Engineer: The target is dUTP diphosphatase, the enzyme that hydrolyzes dUTP to dUMP. What site does our 64-residue minibinder cover?

Target sequence: MTILPVSIPRGAPVPARSHAHDAGIDLYAAKRVHIEPGEVTVVPTGARVAIPAGHVGIVALRSSLAYGRSLALANGIGVIDAGYRGEIRVALATWEPTPELIDAGERIAQLLIVPIATPAVELVEDLPPSGDGRGTDGFGSSGR

Starting binder: DEYTLRMLERIRRRLKRFLRYAEERYRKYRNRGDKESARFYLKFVRQYHDDLKIVEKLIENLKQ

The predicted pose of the binder on its target:
């Protein structure tokens, strides 16, 4: 993978790797938001990406937010398909009983580009036998 | 590559911690009869279990 096209609003922080070998690209809050306890708050990043075919994007919360401020991604990780062209948004919740503040331009998440297998799907009546011999009924025709 | 694998392993550890925390809160509110709060945290418990399956699969694929 040689190029990851990225689109951001004018004046927004440019998503970048902190070091040439880092796996993750930093994502920043596009605006100031307050995260209220007991609610999920969607934080826009302004970033859009063109993930190359054969890859998936994984959006994960920065460690400092997770450990230092008791914030969590409501969806755990964001999964960005190669065809998605919409804005990357981050859903946050707080574990604390008091509101949290995220400032505009604050680094909140990382985007990781990971290769995946995308085999073609073929419908079959019966699955092939297990290669390691661990099947419980030995026939496969009644698989769920 | 090695850097991607290290990042995924960190994400897996973080998800496990989030899961433990969400489970504790779910049990706390369930035991108190606060069904609305319990339901809120149960969504996190379920989501983090699914996320762990995704991350573990990605880690396995990179180790091949």
């Amino acid at each position: 993978m040689t190029i990851l096209p990225v689109s951001i609003p004018r004046g927004a922080p440019v998503p970048a790797r902190s070091h040439a070998h880092d796996a993750g690209i930093d994502l920043y809050a596009a605006k100031r938001v307050h995260i209220e306890p007991g609610e999920v708050t969607v934080v826009p990043t302004g970033a859009r990406v063109a993930i190359p075919a054969g890859h998936v994007g994984i959006v994960a919360l920065r460690s400092s937010l997770a450990y230092g401020r008791s914030l969590a991604l409501a969806n755990g990780i964001g999964v960005i398909d190669a065809g998605y062209r919409g804005e990357i948004r981050v859903a946050l919740a707080t574990w604390e009983p008091t509101p949290e503040l995220i400032d505009a331009g604050e680094r909140i998440a990382q985007l990781l580009i990971v290769p995946i297998a995308t085999p073609a799907v073929e419908l079959v009546e019966d699955l092939p036998p297990s290669g390691d011999g661990r099947g419980t009924d030995g026939f496969g025709s009644s698989g769920r | 590559d090695e850097y991607t694998l290290r990042m995924l392993e960190r994400i897996r550890r973080r998800l496990k911690r989030f899961l433990r925390y969400a489970e504790e809160r779910y049990r706390k509110y369930r035991n108190r009869g606060d069904k609305e709060s319990a339901r809120f945290y149960l969504k996190f418990v379920r989501q983090y279990h699914d996320d762990l399956k995704i991350v573990e699969k990605l880690i396995e694929n990179l180790k091949q």

Analyst: Its two helices lie across target strands bearing Ala60, Ala72 and Val114, a helix bearing Ala66 and Tyr67, and loops bearing Gly76, Ile77 and Trp95. All structures and binding effects here are computed, not measured.

Engineer: Would Phe40→Thr make the binder better?

Analyst: Probably not; it looks worse. Phe40, in the binder's second helix, rests against target Gly38, and with threonine the binder has no reliable placement. The short side chain may fail to reach that loop. The starting design remains our reference, the best so far.

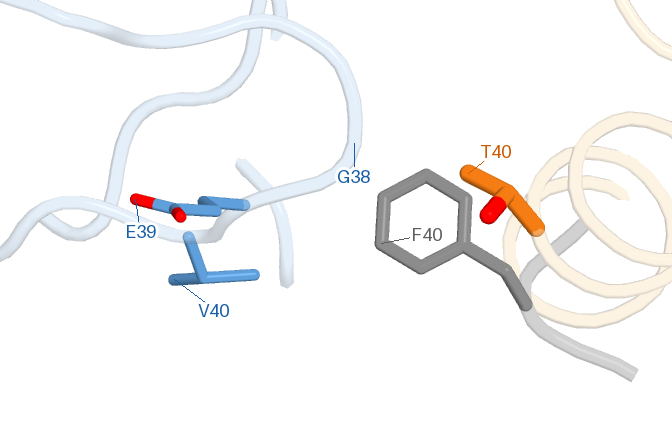
Binder Phe40→Thr near target Gly38, Glu39 and Val40, with the old side chain gray, the new one orange and target residues blue. The close-ups each come from a single predicted structure, whose polar contacts are dashed; the text counts only contacts that most of the models share.

Engineer: Is Arg14→Met expected to enhance or reduce affinity?

Analyst: It is expected to enhance it greatly, and becomes the reference. In the first helix, arginine hydrogen-bonds to target Ser63 and the Leu61 backbone. Methionine trades those bonds for packing and keeps contact with target Ala66. Binder Leu15 and Val55 now reach target Ile77, and binder Phe44 meets target Val40, although binder Asp51 loses its bond to the Ile77 backbone. An uncharged side chain may let the helices settle more snugly.

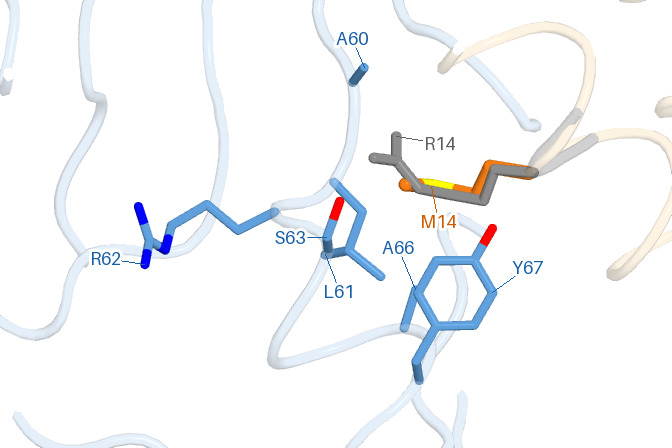
Binder Arg14→Met beside target Leu61, Ser63, Ala66 and Tyr67.

Engineer: Sort Ile54→Asn into one of three bins: stronger binder, weaker binder, or no change.

Analyst: A much weaker binder is predicted. Ile54, in the binder's second helix, lies against target Ile77, whereas the variant has no dependable docking arrangement. A polar amide is probably a poor partner for that hydrocarbon side chain. Isoleucine stays.

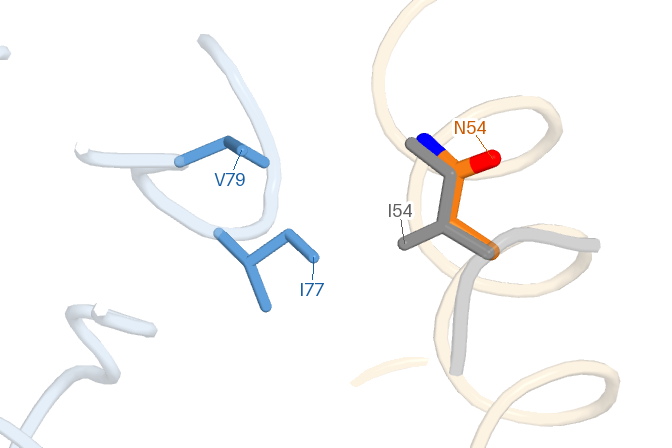
Binder Ile54→Asn, overlaid on the reference pose, near target Ile77 and Val79.

Engineer: Would Phe18→Tyr improve the binder?

Analyst: Probably not; it looks worse, so we keep the reference. Either ring, projecting from the first helix, contacts target Ala66 and Ala72, and tyrosine adds a hydrogen bond to the target's Leu71 backbone. However, binder Met14 loses target Leu61, and binder Ala22 loses target Trp95. The new bond may not repay the cost of taking a hydroxyl out of water.

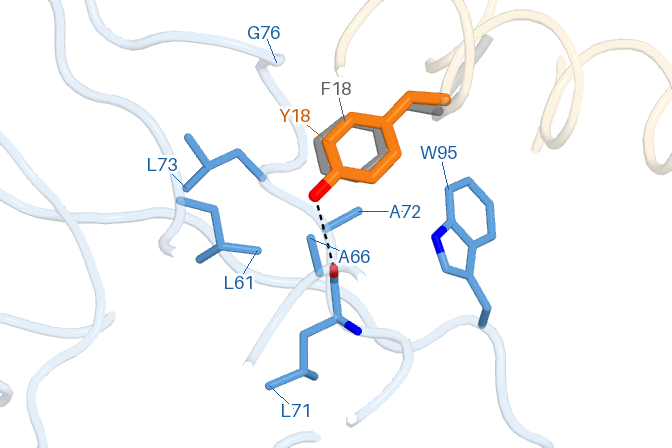
Binder Phe18→Tyr among target Ala66, Leu71, Ala72 and Trp95.

Engineer: Should we expect Arg10→Glu to raise or lower affinity?

Analyst: Neither; predicted binding is about the same, and the reference stands. This first-helix arginine has no persistent target contact, and glutamate only grazes target Ser63 and Tyr67. The position seems too peripheral for a charge reversal to matter.

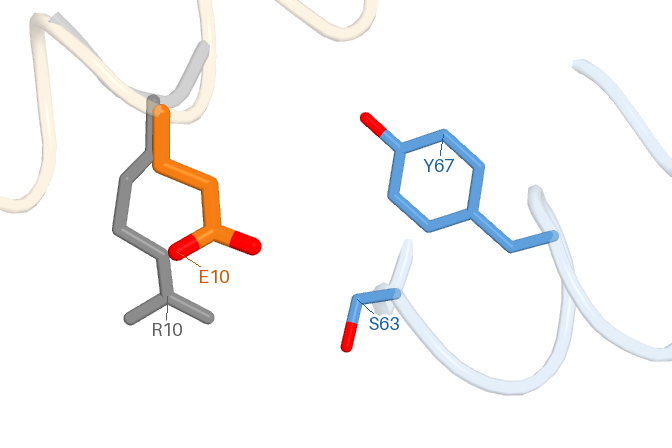
Binder Arg10→Glu near target Ser63 and Tyr67.

Engineer: Where does Tyr3→Phe + Ile11→Thr + Leu58→Glu belong: stronger, weaker or unchanged?

Analyst: Far weaker, by prediction, so it is dropped. In the reference, binder Tyr3 hydrogen-bonds to target His21, binder Ile11 meets target Ala60, and binder Leu58 sits against target Val56, Ile58 and Val114. The variant cannot be placed with confidence. A charge in that nonpolar patch is a plausible cause, but the lost hydroxyl or the more polar threonine could also contribute.

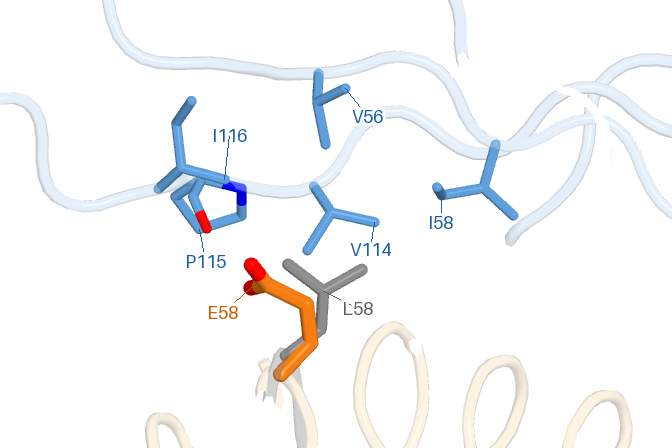
Binder Leu58→Glu, overlaid on the reference pose, near target Val56, Ile58 and Val114.

Engineer: Would Gln47→Lys make a better binder?

Analyst: Probably not; it looks worse, and glutamine stays. Both residues reach from the second helix to target Asn75. Lysine adds a hydrogen bond to the target's Ile77 backbone, as does binder Asp51. But Asp51 loses its bond to target Gly76, while binder Ile54 and Ala22 lose target Ile77 and Trp95, respectively. Those losses may outweigh the new bonds.

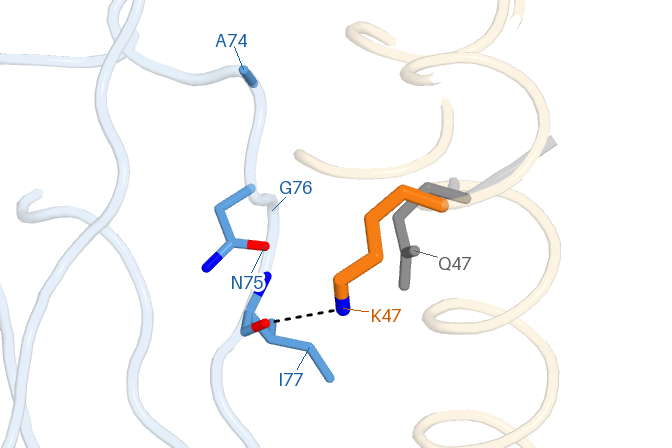
Binder Gln47→Lys beside target Ala74, Asn75, Gly76 and Ile77.

Engineer: Is Met14→Gln + Glu36→Lys + Gln47→Glu likely to be affinity-enhancing or affinity-reducing?

Analyst: It is expected to be neither, so the reference holds. Binder Gln14 keeps contact with target Ala66 and hydrogen-bonds to the Leu61 backbone. Binder position 36 has no lasting contact either way, and Glu47 only brushes target Ala74 and Asn75. Binder Ile54 and Val55 lose target Ile77. Position 14 may need to be rid of arginine more than it needs methionine, though these mutations could offset one another.

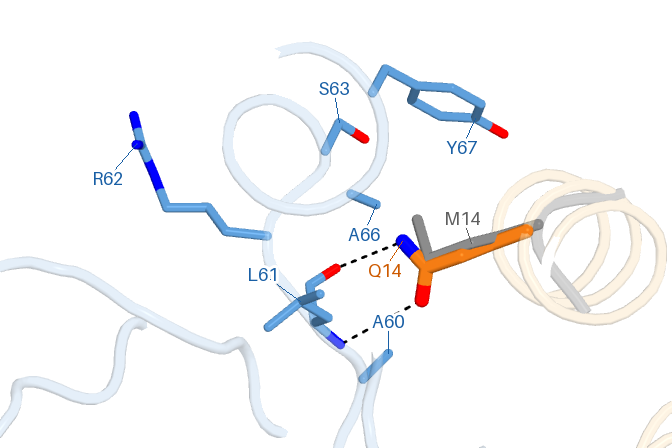
Binder Met14→Gln beside target Leu61, Ser63 and Ala66.

Engineer: Sort Thr4→Phe: stronger, weaker or no change?

Analyst: Much weaker in the predictions. Thr4, near the start of the binder's first helix, fits against target Leu112 and Val114. With phenylalanine, no convincing bound arrangement emerges. Those neighbors are nonpolar, but there may be too little room for a ring. Threonine stays.

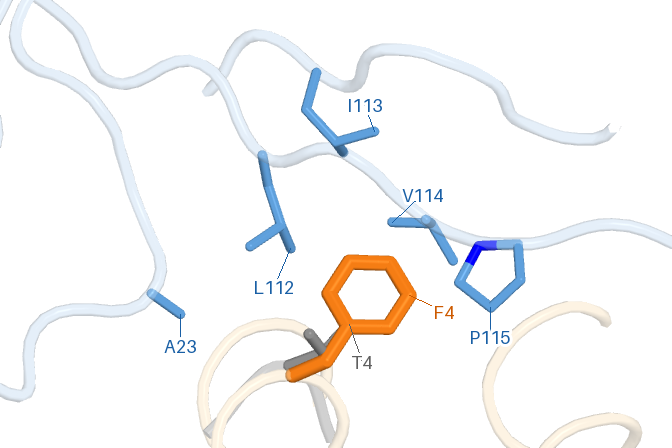
Binder Thr4→Phe, overlaid on the reference pose, near target Ala23, Leu112 and Val114.

Engineer: Would Thr4→Trp make the binder better?

Analyst: Probably not; it looks far worse and is set aside. Threonine's fit against target Leu112 and Val114 again gives way to an uncertain placement. Both aromatic results suggest that the helix passes too close to this strand to accept bulk.

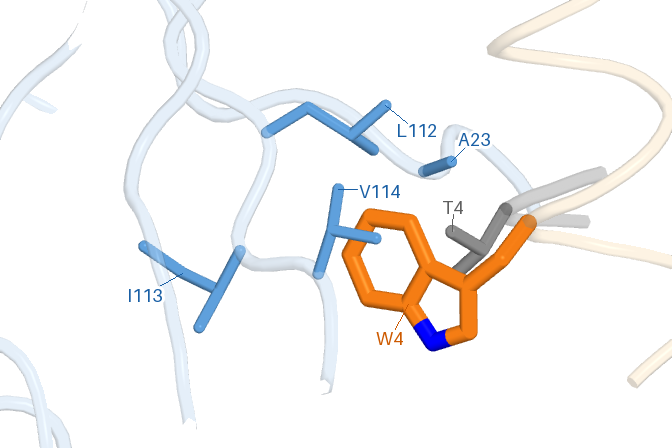
Binder Thr4→Trp, overlaid on the reference pose, near target Leu112, Ile113 and Val114.

Engineer: Is Asp51→Ser expected to enhance or reduce affinity?

Analyst: It is expected to enhance it, and becomes the reference. Both second-helix residues nestle against target Gly76 and Ile77. Aspartate hydrogen-bonds to the Gly76 backbone, whereas serine bonds to the backbone of target Asn75 and Ile77. A small, neutral hydroxyl is probably easier to bury here than a carboxylate. The gain comes despite binder Phe40 and Phe44 losing target Val40, and binder Tyr48 losing target Trp95.

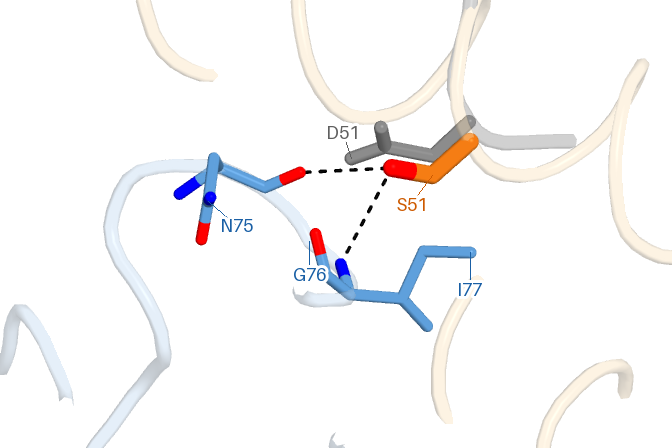
Binder Asp51→Ser beside target Asn75, Gly76 and Ile77.

Engineer: Which bin takes Arg13→Asp + Phe18→Trp + Tyr21→Met: stronger, weaker or unchanged?

Analyst: Stronger, by prediction, and all three first-helix mutations enter the reference. Binder Trp18 keeps phenylalanine's contacts with target Ala66, Ala72 and Trp95, and adds Leu61, Leu73 and Gly76. Binder Met21 meets target Trp95 as tyrosine does, while position 13 has no stable contact before or after. The larger indole plausibly fills the space better, but no variant isolates its contribution.

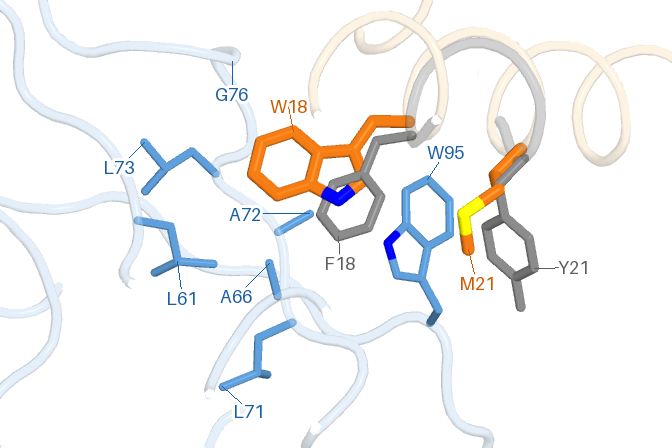
Binder Phe18→Trp + Tyr21→Met among target Leu61, Ala66, Ala72, Leu73, Gly76 and Trp95.

Engineer: Would Tyr3→Thr improve on that?

Analyst: Probably not; it looks unchanged, so tyrosine stays. At the binder's amino-terminal end, tyrosine touches target His21 and Ala23, while threonine retains only Ala23. The His21 contact appears to add little in this design.

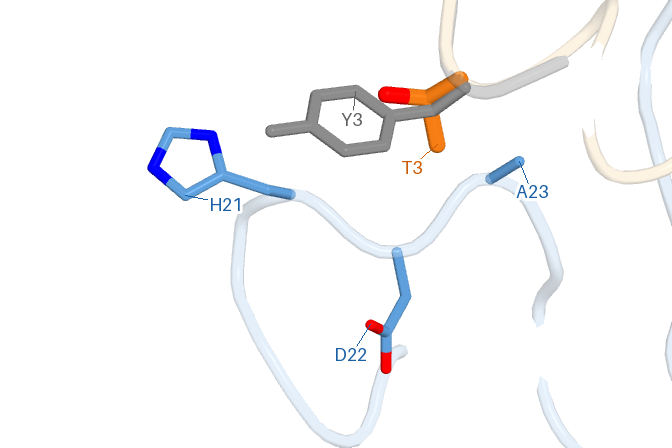
Binder Tyr3→Thr near target His21, Asp22 and Ala23.

Engineer: Should Glu23→Gln + Phe44→Met + Gln47→Glu raise or lower affinity?

Analyst: It is expected to do neither, and the reference is kept. Binder position 23 makes no regular target contact in either form, and position 47 stays against target Asn75. In the second helix, Met44 exchanges phenylalanine's contacts with target Val40, Ala74 and Ala93 for Trp95. One nonpolar contact surface may substitute for another, although the separate effects are unresolved.

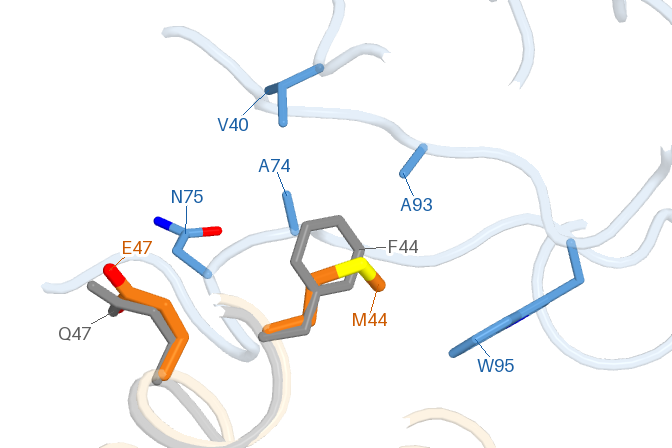
Binder Phe44→Met + Gln47→Glu near target Val40, Ala74, Asn75, Ala93 and Trp95.

Engineer: Sort Phe44→Tyr: stronger binder, weaker binder or no change?

Analyst: A far weaker binder is predicted, so phenylalanine stays. Both rings contact target Val40, Ala74 and Ala93, but in the variant binder Met14 loses target Tyr67 and binder Phe40 loses target Val40. These modest shifts do not explain so large a drop. One possibility is that the hydroxyl lacks a partner in nonpolar surroundings.

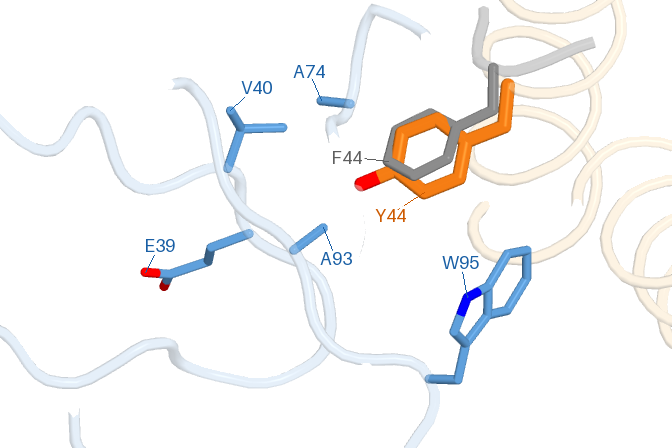
Binder Phe44→Tyr among target Val40, Ala74, Ala93 and Trp95.

Engineer: Would Trp18→Met + Gln47→Lys + Ser51→Asp make the binder better?

Analyst: Probably not; it looks far worse and is not kept. Of tryptophan's broad contacts, binder Met18 retains only target Ala72. Binder Lys47 gains a hydrogen bond to the target's Asn75 backbone, while Asp51 lacks serine's bond there. Lys47 and Asp51 are each disfavored in earlier single comparisons, so the loss cannot be assigned to position 18 alone.

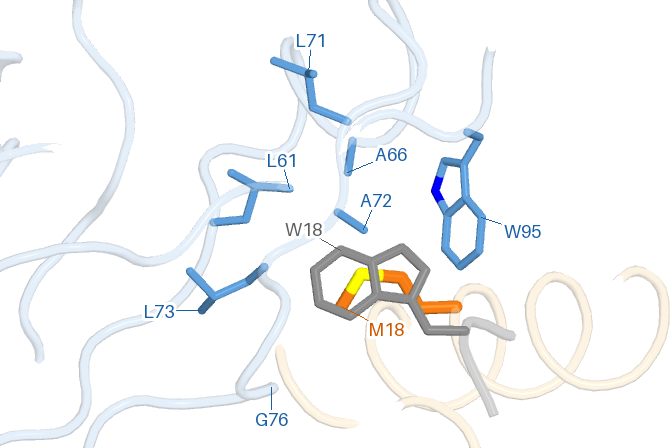
Binder Trp18→Met among target Leu61, Ala66, Ala72 and Trp95.

Engineer: Is Trp18→Tyr + Met21→Phe + Val55→Ile expected to enhance or reduce affinity?

Analyst: It is expected to reduce it, so the reference stands. Binder Tyr18 hydrogen-bonds to the target's Leu71 backbone but gives up Leu61, Leu73 and Gly76. Binder Phe21 and Ile55 preserve the contacts with target Trp95 and Ile77, respectively, while binder Phe40 and Phe44 lose target Val40. This fits the earlier result for tyrosine at 18, though the other mutations may share responsibility.

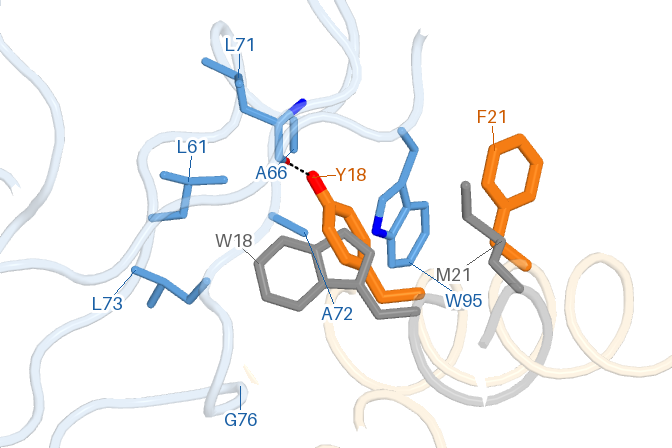
Binder Trp18→Tyr + Met21→Phe among target Leu61, Ala66, Leu71, Ala72 and Trp95.

Engineer: Which design is best overall?

Analyst: The one carrying Arg13→Asp + Arg14→Met + Phe18→Trp + Tyr21→Met + Asp51→Ser. It is predicted to bind far better than the start, with a confidently modeled interface.

Its sequence: DEYTLRMLERIRDMLKRWLRMAEERYRKYRNRGDKESARFYLKFVRQYHDSLKIVEKLIENLKQ

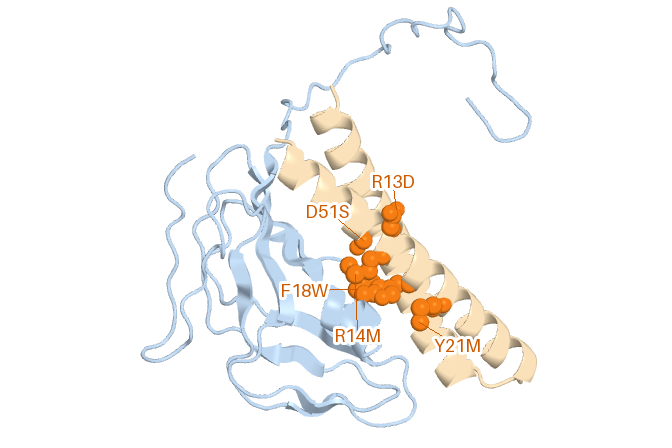
The whole final complex, with the target pale blue, the binder pale orange and side chains that differ from the start as orange spheres.

Engineer: What does this target want from a binder?

Analyst: The predictions favor a mostly nonpolar face, with hydrogen bonds to the target's backbone. On the binder's first helix, they favor an uncharged residue such as methionine at 14, beside target Ala66 and Tyr67. At 18 they favor an aromatic ring without a hydroxyl, between target Leu61, Ala72 and Trp95. Tryptophan makes the broadest contact there, though its support comes from combined mutations. Position 4 appears to need something small.

On the second helix, they favor phenylalanines at 40 and 44 near target Val40, a small neutral hydrogen-bonding residue at 51 against the target's Asn75 to Ile77 loop, and hydrocarbon side chains at 54 and probably 58. Binder Arg25 and Tyr48 bond to the backbone of target Trp95 and Leu73, respectively, but no variant tests them. Binder positions 3 and 10 look tolerant.

The predictions disfavor bulky rings at binder position 4, arginine at 14, tyrosine at 18 or 44, lysine at 47, aspartate at 51, and small polar replacements at 40 or 54. They also suggest that an added hydrogen bond should be weighed against the cost of burying a polar group and any packing it disturbs.